A binder for the DUF2732 family protein of Enterobacterales faces an awkward chemical problem. The site is largely helical, and its few leucines and alanines lie among glutamates, asparagines and basic residues. Water already solvates these polar groups well, so a binder that buries them must replace the interactions it takes away.

The target sequence is: MPEHMKRQDLNRNNDTAQLTAMLNSARLEGEKHAADKCSMRLDKLAAEAANNGLSAAEIIALIREESASLDSKGGAAWN

The starting binder is an antibody Fv: VH: EVQLVESGGGLIQPGGSLRLSCAASGFTFSSVMMSWVRQAPGKGLEWVSVILVEGKTSYADSVKGRFTISRDNSKNTLYLQMSSLRAEDTAVYYCARSKLFALAYWGQGTMVTVSS VL: DIQMTQSPFTLSASVGDRVTITCRASQSNNIIVNWYQQKPGKAPKLLIYATDELQSGVPSRFSGSESGTDFTLTISSLQPEDFATYYCQQSHKGIYTFGQGTKVEIK

The two are predicted to dock like this:
């Protein structure tokens, strides 16, 4: 810590560090939520494929449809 | 805009045959599963048949052996060939486009009446 | 094949009520359930697919959930346009099965 920092400067640095930590935590929570949603959708896709005996070509088509759906959600909040 | 328009319904005698058509637009027809679903007057929904992307088909037990689902990808058209029709086949027939194994888009239906 | 038992058959409710409709599957095979709304003289409309995914253009007051073999459609605050008949549906081995329907009526 530079010796010229005053108590007011330390409080401002603490507020900035706390804000940065809150923003990072919110970002990590958002990434975890998106990963959880993707994991659940992949499980559902696998369940539908297994439940209905899909061929390899049908599974590929299903994956491509799901991929397109995820791309359209990338610019919007998950519902 | 996804559009599905059924046609070919009408009045037919028991034992007769009828072919329904579903004209599709607004999506890549060849890349999706398509179904027929029917609803008798005042009753619930009853799934009839599905055709998968590669042409594999499945049917409800109540129509198996009498109905044939098919598609013509060059015409963006789904078909239901119905034969040996019975009074209990009387219903509005909907075509529907799949999203996974949900029926995401529906036509407005065509009425089939099987009566003497 | 898997049977879907939908309850109640008829439900009377007021605007603003929380409405819950249940479908019970005859087997516990990690099935996926979809939900539809149908108004008289109209084609059904998809509300929920993949058990809990909201279809595009459907209000967020609609939600789907599962617990064991029980699948639930919830309307958090019923609106005048929500008076309709609701169906659940699943597919297994290429066979699609609908529940019997639940008619939601004005109290």
């Amino acid at each position: 810590m530079p010796e010229h920092m005053k108590r007011q400067d330390l409080n401002r640095n603490n507020d900035t560090a706390q804000l940065t930590a809150m923003l990072n935590s919110a970002r990590l929570e958002g990434e975890k939520h998106a990963a959880d949603k993707c994991s659940m959708r992949l499980d559902k896709l696998a369940a539908e494929a297994a439940n209905n005996g899909l061929s390899a070509a049908e599974i590929i088509a299903l994956i491509r449809e799901e991929s397109a759906s995820l791309d359209s959600k990338g610019g919007a909040a998950w519902n | 805009e996804v559009q599905l328009v059924e046609s070919g319904g009408g009045l037919i005698q028991p034992g007769g045959s009828l072919r329904l058509s579903c004209a599709a637009s607004g999506f890549t027809f060849s890349s999706v599963m398509m179904s027929w679903v029917r609803q008798a007057p005042g009753k619930g929904l009853e799934w009839v048949s599905v055709i998968l992307v590669e042409g594999k088909t499945s049917y409800a037990d109540s129509v198996k052996g009498r109905f044939t689902i098919s598609r013509d990808n060059s015409k963006n058209t789904l078909y239901l060939q119905m034969s040996s029709l019975r009074a209990e086949d009387t219903a509005v027939y909907y075509c529907a486009r799949s999203k996974l194994f949900a029926l995401a888009y529906w036509g407005q239906g065509t009425m089939v009446t099987v009566s003497s | 094949d898997i049977q879907m038992t939908q309850s109640p058959f008829t439900l009377s409710a007021s605007v603003g009520d929380r409405v819950t409709i249940t479908c019970r599957a005859s087997q516990s095979n990690n099935i996926i359930v979809n939900w539809y709304q149908q108004k008289p003289g109209k084609a059904p409309k998809l509300l929920i697919y993949a058990t809990d995914e909201l279809q595009s253009g459907v209000p967020s007051r609609f939600s789907g959930s599962e617990s064991g073999t029980d699948f639930t459609l919830t309307i958090s605050s019923l609106q005048p346009e929500d008076f309709a008949t609701y169906y659940c549906q699943q597919s297994h081995k290429g066979i699609y099965t609908f529940g019997q329907g639940t008619k939601v009526e004005i109290k």

All structures and effects on binding described here come from computational prediction, not from laboratory measurement. Binder residues carry the prefix HC (heavy chain) or LC (light chain), and residues without a prefix belong to the target. Numbering is sequential along each chain. Each variant is made from, and compared with, the best design so far, called the incumbent.

For HC K99Y, in CDR-H3, the predicted outcome is a gain of affinity. The starting design has no reliable placement on the target, whereas HC Tyr99 hydrogen-bonds to Arg41, Glu66 and Ser69 and rests against Glu65 and Ser69. A rigid ring with a hydroxyl that can both donate and accept hydrogen bonds plausibly suits this patch of mixed charge. The variant becomes the incumbent.

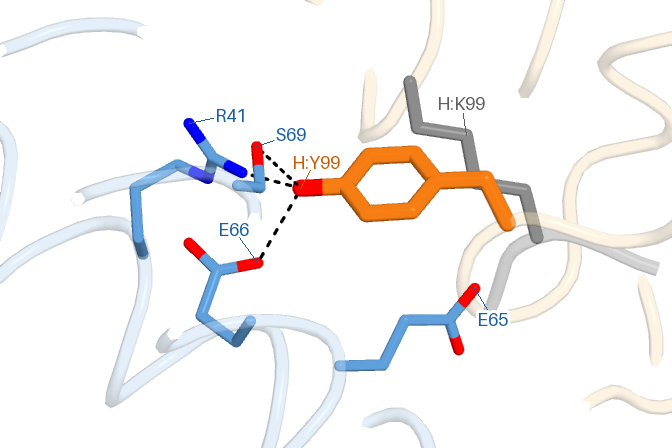
HC K99Y is shown with the old side chain in gray, the new one in orange, and target Arg41, Glu65, Glu66 and Ser69 in blue. Each close-up shows one of several predicted models, with close polar atoms joined by dashes; the text follows the consensus of the predictions, so the two can differ.

Introduced into the incumbent, HC F101Y produces a predicted loss in binding. HC Phe101, also in CDR-H3, lies against Glu48, Asn52 and Leu54, and with tyrosine there the binding mode becomes uncertain. The added hydroxyl may lack a partner in this arrangement, making it costly to bury. Phenylalanine stays.

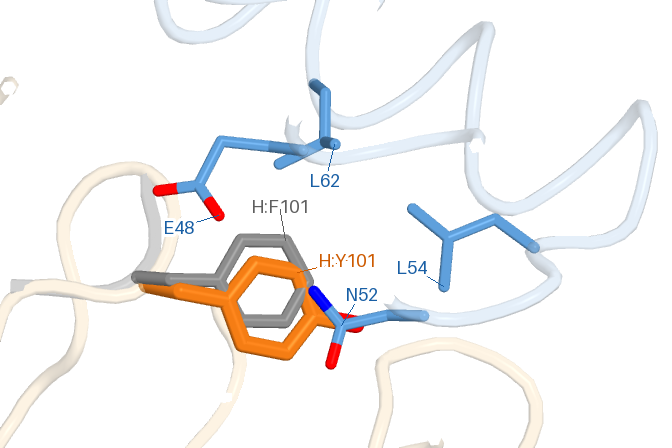
HC F101Y is shown beside target Glu48, Asn52, Leu54 and Leu62.

Combining HC R97S, LC I31V and LC Y49L yields a binder expected to grip the target less firmly. HC Arg97 in CDR-H3 and LC Ile31 in CDR-L1 only graze Glu65 and Asn51, respectively, but the framework residue LC Tyr49 leans on Arg41 and hydrogen-bonds to Lys73. Losing its ring and hydroxyl is a reasonable suspect, although the variant gives no dependable structure and the mutations are not separated. None is kept.

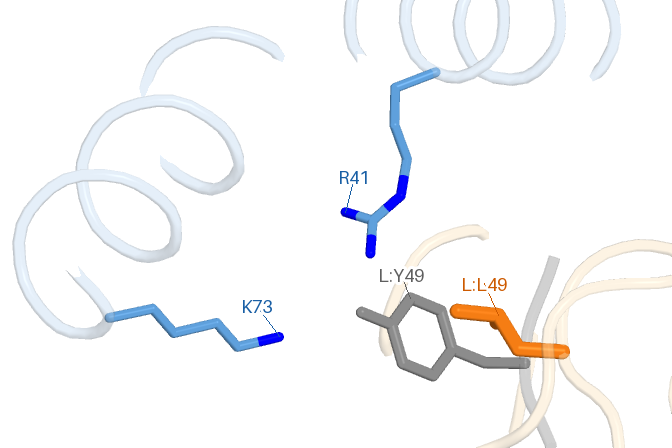
LC Y49L is shown with target Arg41 and Lys73.

With LC S91N, in CDR-L3, the binder is expected to bind less tightly. LC Ser91 hydrogen-bonds to Asn52, and the variant cannot be placed with confidence. The longer amide may fit poorly among its present neighbours. The incumbent stands.

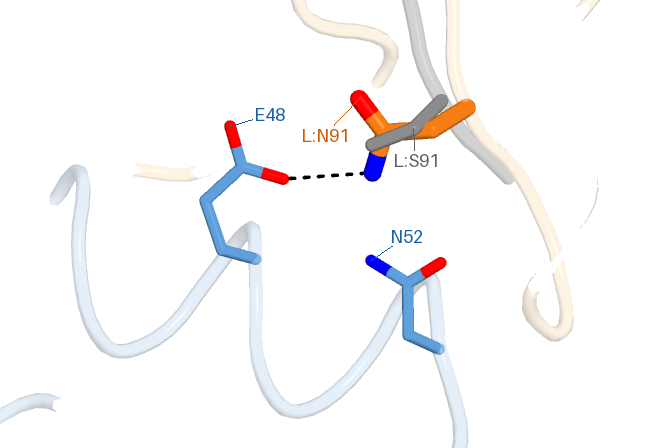
LC S91N is shown near target Glu48 and Asn52.

For HC Y99R, L100N and F101L together, the predicted outcome is essentially no change in affinity. HC Arg99 touches Glu65 but lacks the tyrosine's hydrogen bonds, and HC Leu101 keeps Glu48 and Asn52 while releasing Leu54. In return, HC Asn100 meets Leu62 and bonds to Glu65 through its backbone, where the leucine made only glancing contact. HC Met33 and HC Val53 also engage Glu58, the valine leaving Ala61. Gains and losses appear to cancel, and the variant is not adopted.

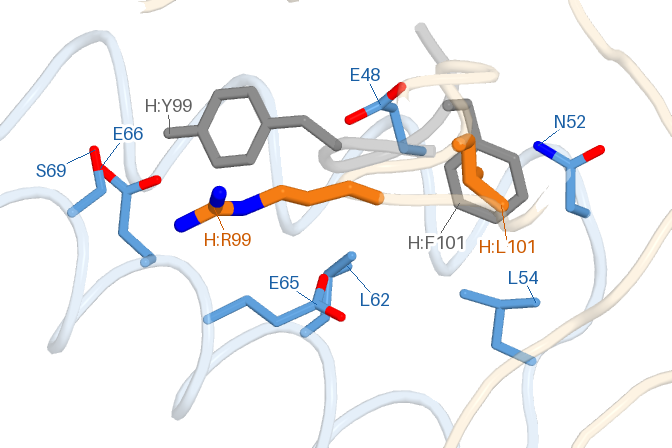
HC F101L and Y99R are shown among target Glu48, Asn52, Leu54, Glu65, Glu66 and Ser69.

Introduced into the incumbent, HC Y99L and LC E53A produce a large computed loss in binding. Leucine cannot make the side-chain hydrogen bonds of HC Tyr99. Alanine likewise cannot replace LC Glu53 of CDR-L2, which forms salt bridges with Lys37 and Lys44 and lies against Arg41. No convincing complex remains, probably because polar anchors vanish from both chains, though their shares of the loss are unknown. Both mutations are discarded.

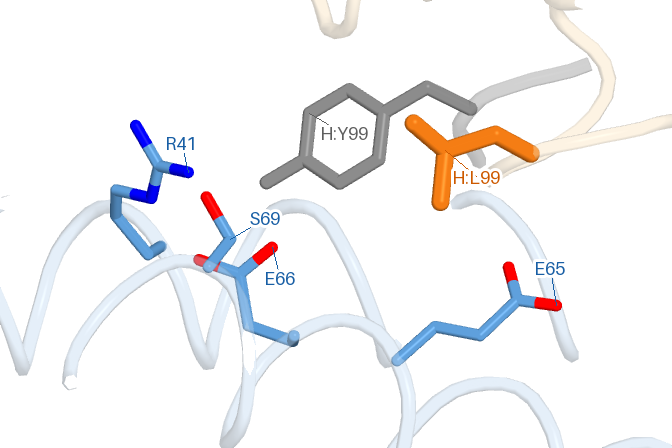
HC Y99L is shown with target Arg41, Glu65, Glu66 and Ser69.

Combining LC I32L, S91N and G94N yields a binder predicted to grip the target more firmly. LC Leu32 in CDR-L1 covers Lys44 and Glu48, as isoleucine did. LC Asn91 hydrogen-bonds to Glu48 in place of Asn52. LC Asn94 in CDR-L3 keeps the glycine's backbone bond to Asn52, and now also packs against that residue and bonds to its backbone. Elsewhere LC Ala50 meets Lys44, while LC Glu53 loses Lys37 and LC His92 loses its backbone bond to Asn52.

Since LC S91N alone was unfavorable, its companions either change its effect or outweigh it. All three mutations are carried forward.

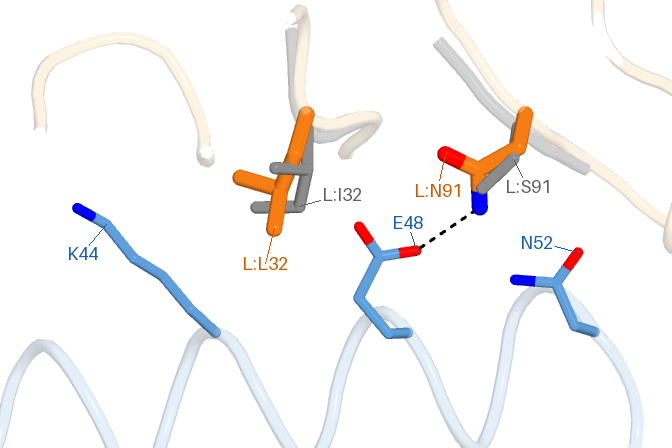
LC I32L and S91N are shown beside target Lys44, Glu48 and Asn52.

With LC N94Y, the binder is expected to bind less tightly. Its own backbone still bonds to Asn52, and the tyrosine lies against Asn52 and Leu54 and hydrogen-bonds to Glu58, but the bond to the backbone of Asn52 disappears. These contacts do not clearly explain the loss; the bulky ring may strain the loop. Asparagine is retained.

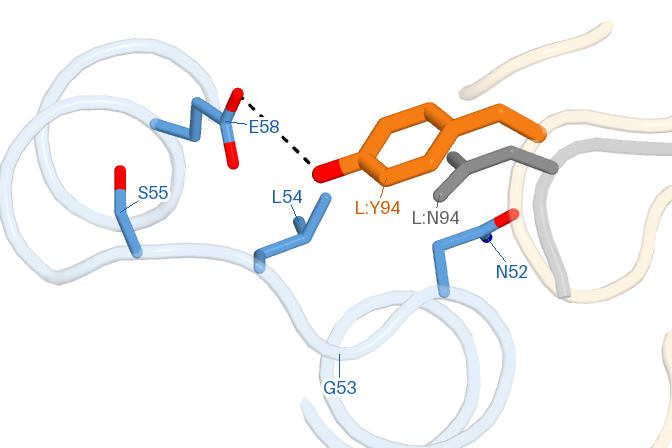
LC N94Y is shown with target Asn52, Leu54 and Glu58.

For LC E53K with LC N94D, the predicted outcome is a large loss of affinity. LC Glu53 pairs with Arg41 and Lys44, so lysine would turn attraction into repulsion. Aspartate, meanwhile, lacks the amide donor with which LC Asn94 can bond to the backbone of Asn52. Either could explain why the variant finds no reliable position, and neither is kept.

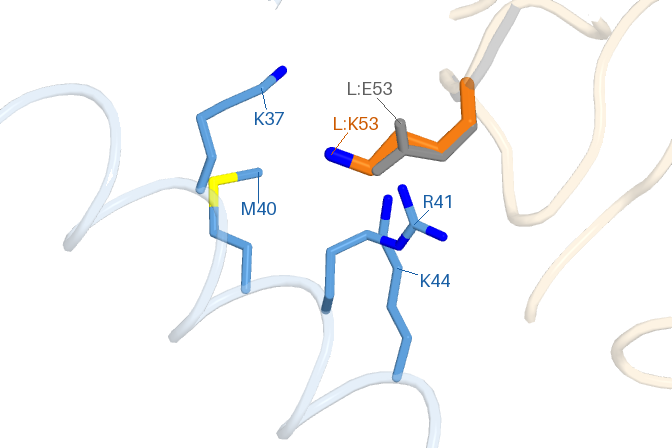
LC E53K, laid onto the earlier design's pose, is shown with target Lys37, Met40, Arg41 and Lys44.

Introduced into the incumbent, LC L32R and N91Q produce a large modelled loss in binding. Arginine puts a long, charged side chain where LC Leu32 rests on Lys44 and Glu48, and glutamine lengthens the amide that bonds to Glu48. Crowding or repulsion from Lys44 may be responsible, but the resulting complex is too uncertain to tell. The incumbent is unchanged.

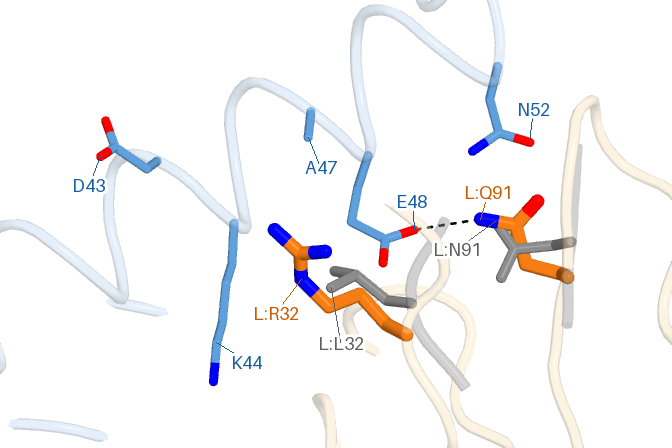
LC L32R and N91Q are shown among target Asp43, Lys44, Ala47, Glu48 and Asn52.

Pairing HC M33F with HC V53L yields a binder computed to grip the target more firmly. HC Met33 in CDR-H1 and HC Val53 in CDR-H2 scarcely reach Leu62 and Ala61, respectively. Now HC Phe33 presses on Glu58 and Leu62, while HC Leu53 covers Ala57 and Glu58 and bonds to the latter through its backbone. HC Lys56 also gains a salt bridge with Glu58. The larger side chains seem to fill a loose part of the interface, where even a glutamate offers methylene groups for packing. Both are carried forward.

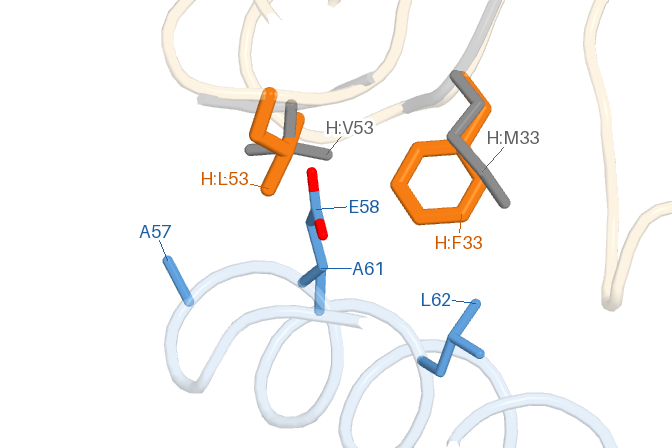
HC V53L and M33F are shown with target Ala57, Glu58, Ala61 and Leu62.

With LC N94T, the binder is expected to bind about as tightly. Threonine preserves the bond from the binder's backbone to Asn52 and trades the bond to that residue's backbone for packing. The amide thus appears dispensable when another compact, neutral side chain takes its place. The incumbent keeps asparagine.

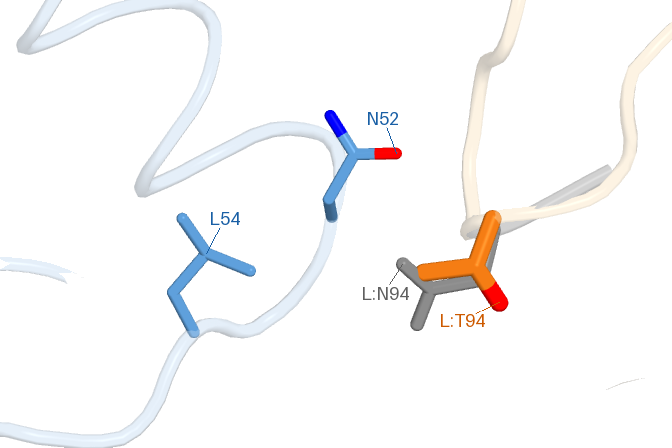
LC N94T is shown beside target Asn52 and Leu54.

For HC S98K, in CDR-H3, the predicted outcome is a gain of affinity. Serine merely brushes Glu65, whereas HC Lys98 forms a salt bridge with Glu48. Its neighbours adjust: HC Leu100 gains packing and a backbone bond with Glu65, HC Phe33 shifts from Leu62 to Leu54, and HC Tyr99 gives up its bonds to Arg41 and Glu66. The new charge pair and repacking apparently outweigh those losses. This variant becomes the incumbent.

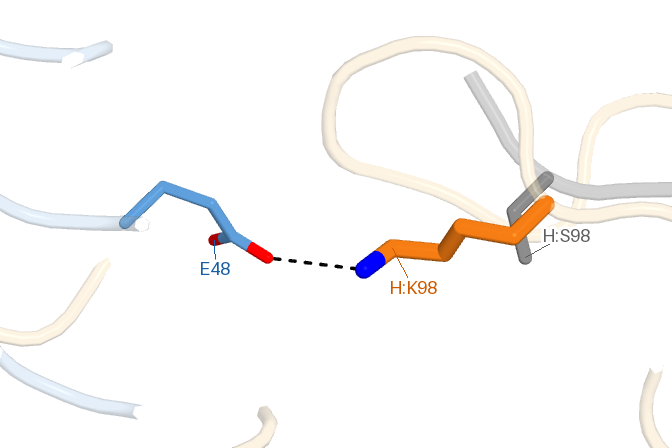
HC S98K is shown with target Glu48.

Introduced into the incumbent, HC F101Y and LC N29L produce little net change in predicted binding. HC Phe101 by now lies against Arg41, Lys44, Leu45 and Glu48. Tyrosine leaves Arg41, reaches Leu62 and Glu66, and hydrogen-bonds to Glu66 and the backbone of Leu45. Having partners for the hydroxyl may be why a previously unfavorable mutation is tolerated here.

In CDR-L1, LC Leu29 loses the asparagine's faint contact with Asn51. Elsewhere, LC Glu53 gains packing on Arg41, and HC Glu54 bonds to Ser55 but approaches the like charge of Glu58. HC Leu52 releases Glu58, and HC Lys56 releases the backbone of Gly53. Neither mutation is adopted.

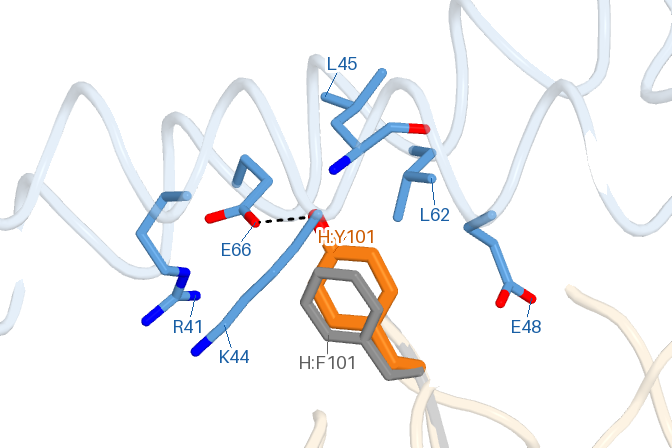
HC F101Y is shown among target Arg41, Lys44, Leu45, Glu48, Leu62 and Glu66.

HC K56R, in CDR-H2, yields a binder predicted to grip the target about as firmly. Arginine reproduces the lysine's salt bridge with Glu58 and its hydrogen bond to the backbone of Gly53, adding some packing against Glu58. Either positive side chain seems to serve, and lysine stays.

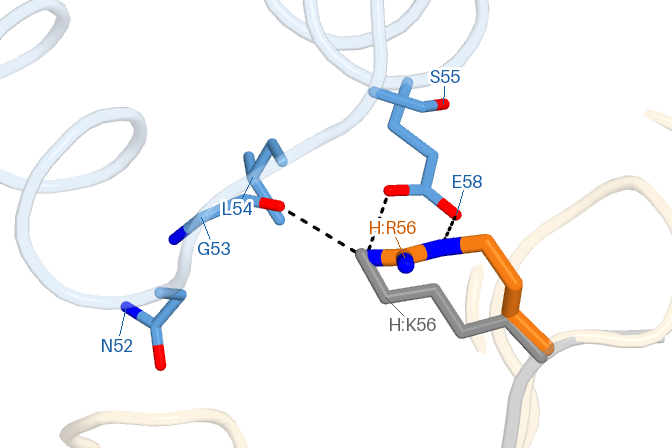
HC K56R is shown near target Gly53, Leu54, Ser55 and Glu58.

The best design overall carries HC M33F, V53L, S98K and K99Y with LC I32L, S91N and G94N. It is predicted to bind far better than the starting design, although confidence in its modelled interface is only moderate.

Its sequence is: VH: EVQLVESGGGLIQPGGSLRLSCAASGFTFSSVFMSWVRQAPGKGLEWVSVILLEGKTSYADSVKGRFTISRDNSKNTLYLQMSSLRAEDTAVYYCARKYLFALAYWGQGTMVTVSS VL: DIQMTQSPFTLSASVGDRVTITCRASQSNNILVNWYQQKPGKAPKLLIYATDELQSGVPSRFSGSESGTDFTLTISSLQPEDFATYYCQQNHKNIYTFGQGTKVEIK

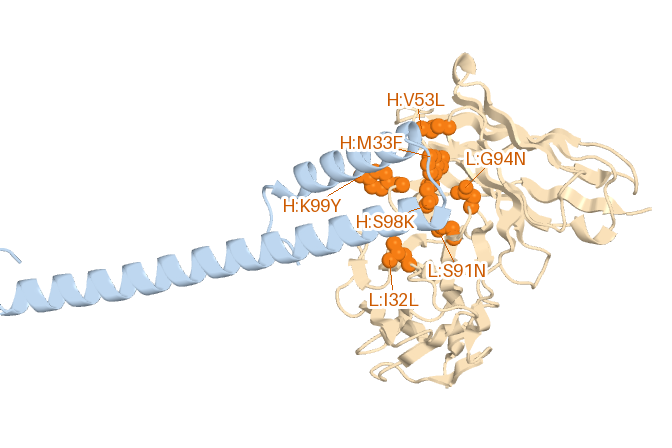
The whole final complex is shown with the target in pale blue, the binder in pale orange, and side chains that differ from the start as orange spheres.

The predictions favor a binder that answers each charged patch with the opposite charge. Acidic LC Asp52 and LC Glu53 face the basic patch of Arg41 and Lys44, supported by the ring and hydroxyl of LC Tyr49. HC Lys98 and the amide of LC Asn91 meet Glu48, and lysine or arginine at HC position 56 meets Glu58.

Around these pairs, they favor substantial nonpolar or aromatic side chains: HC Phe33 and HC Leu53 around Leu54, Ala57 and Glu58; HC Tyr99 and HC Leu100 on Glu65; and HC Phe101 and LC Leu32 along the helix bearing Lys44. CDR-L3 holds Asn51 and Asn52 largely through backbone hydrogen bonds, with a compact, neutral residue such as asparagine or threonine preferred at LC position 94.

The predictions disfavor tyrosine at that position, and their largest losses come from combinations that remove or reverse the charge of LC Glu53 or lengthen the side chains at LC positions 32 and 91. Mutations such as LC S91N and HC F101Y fare differently in different company, so each is best judged together with its neighbours.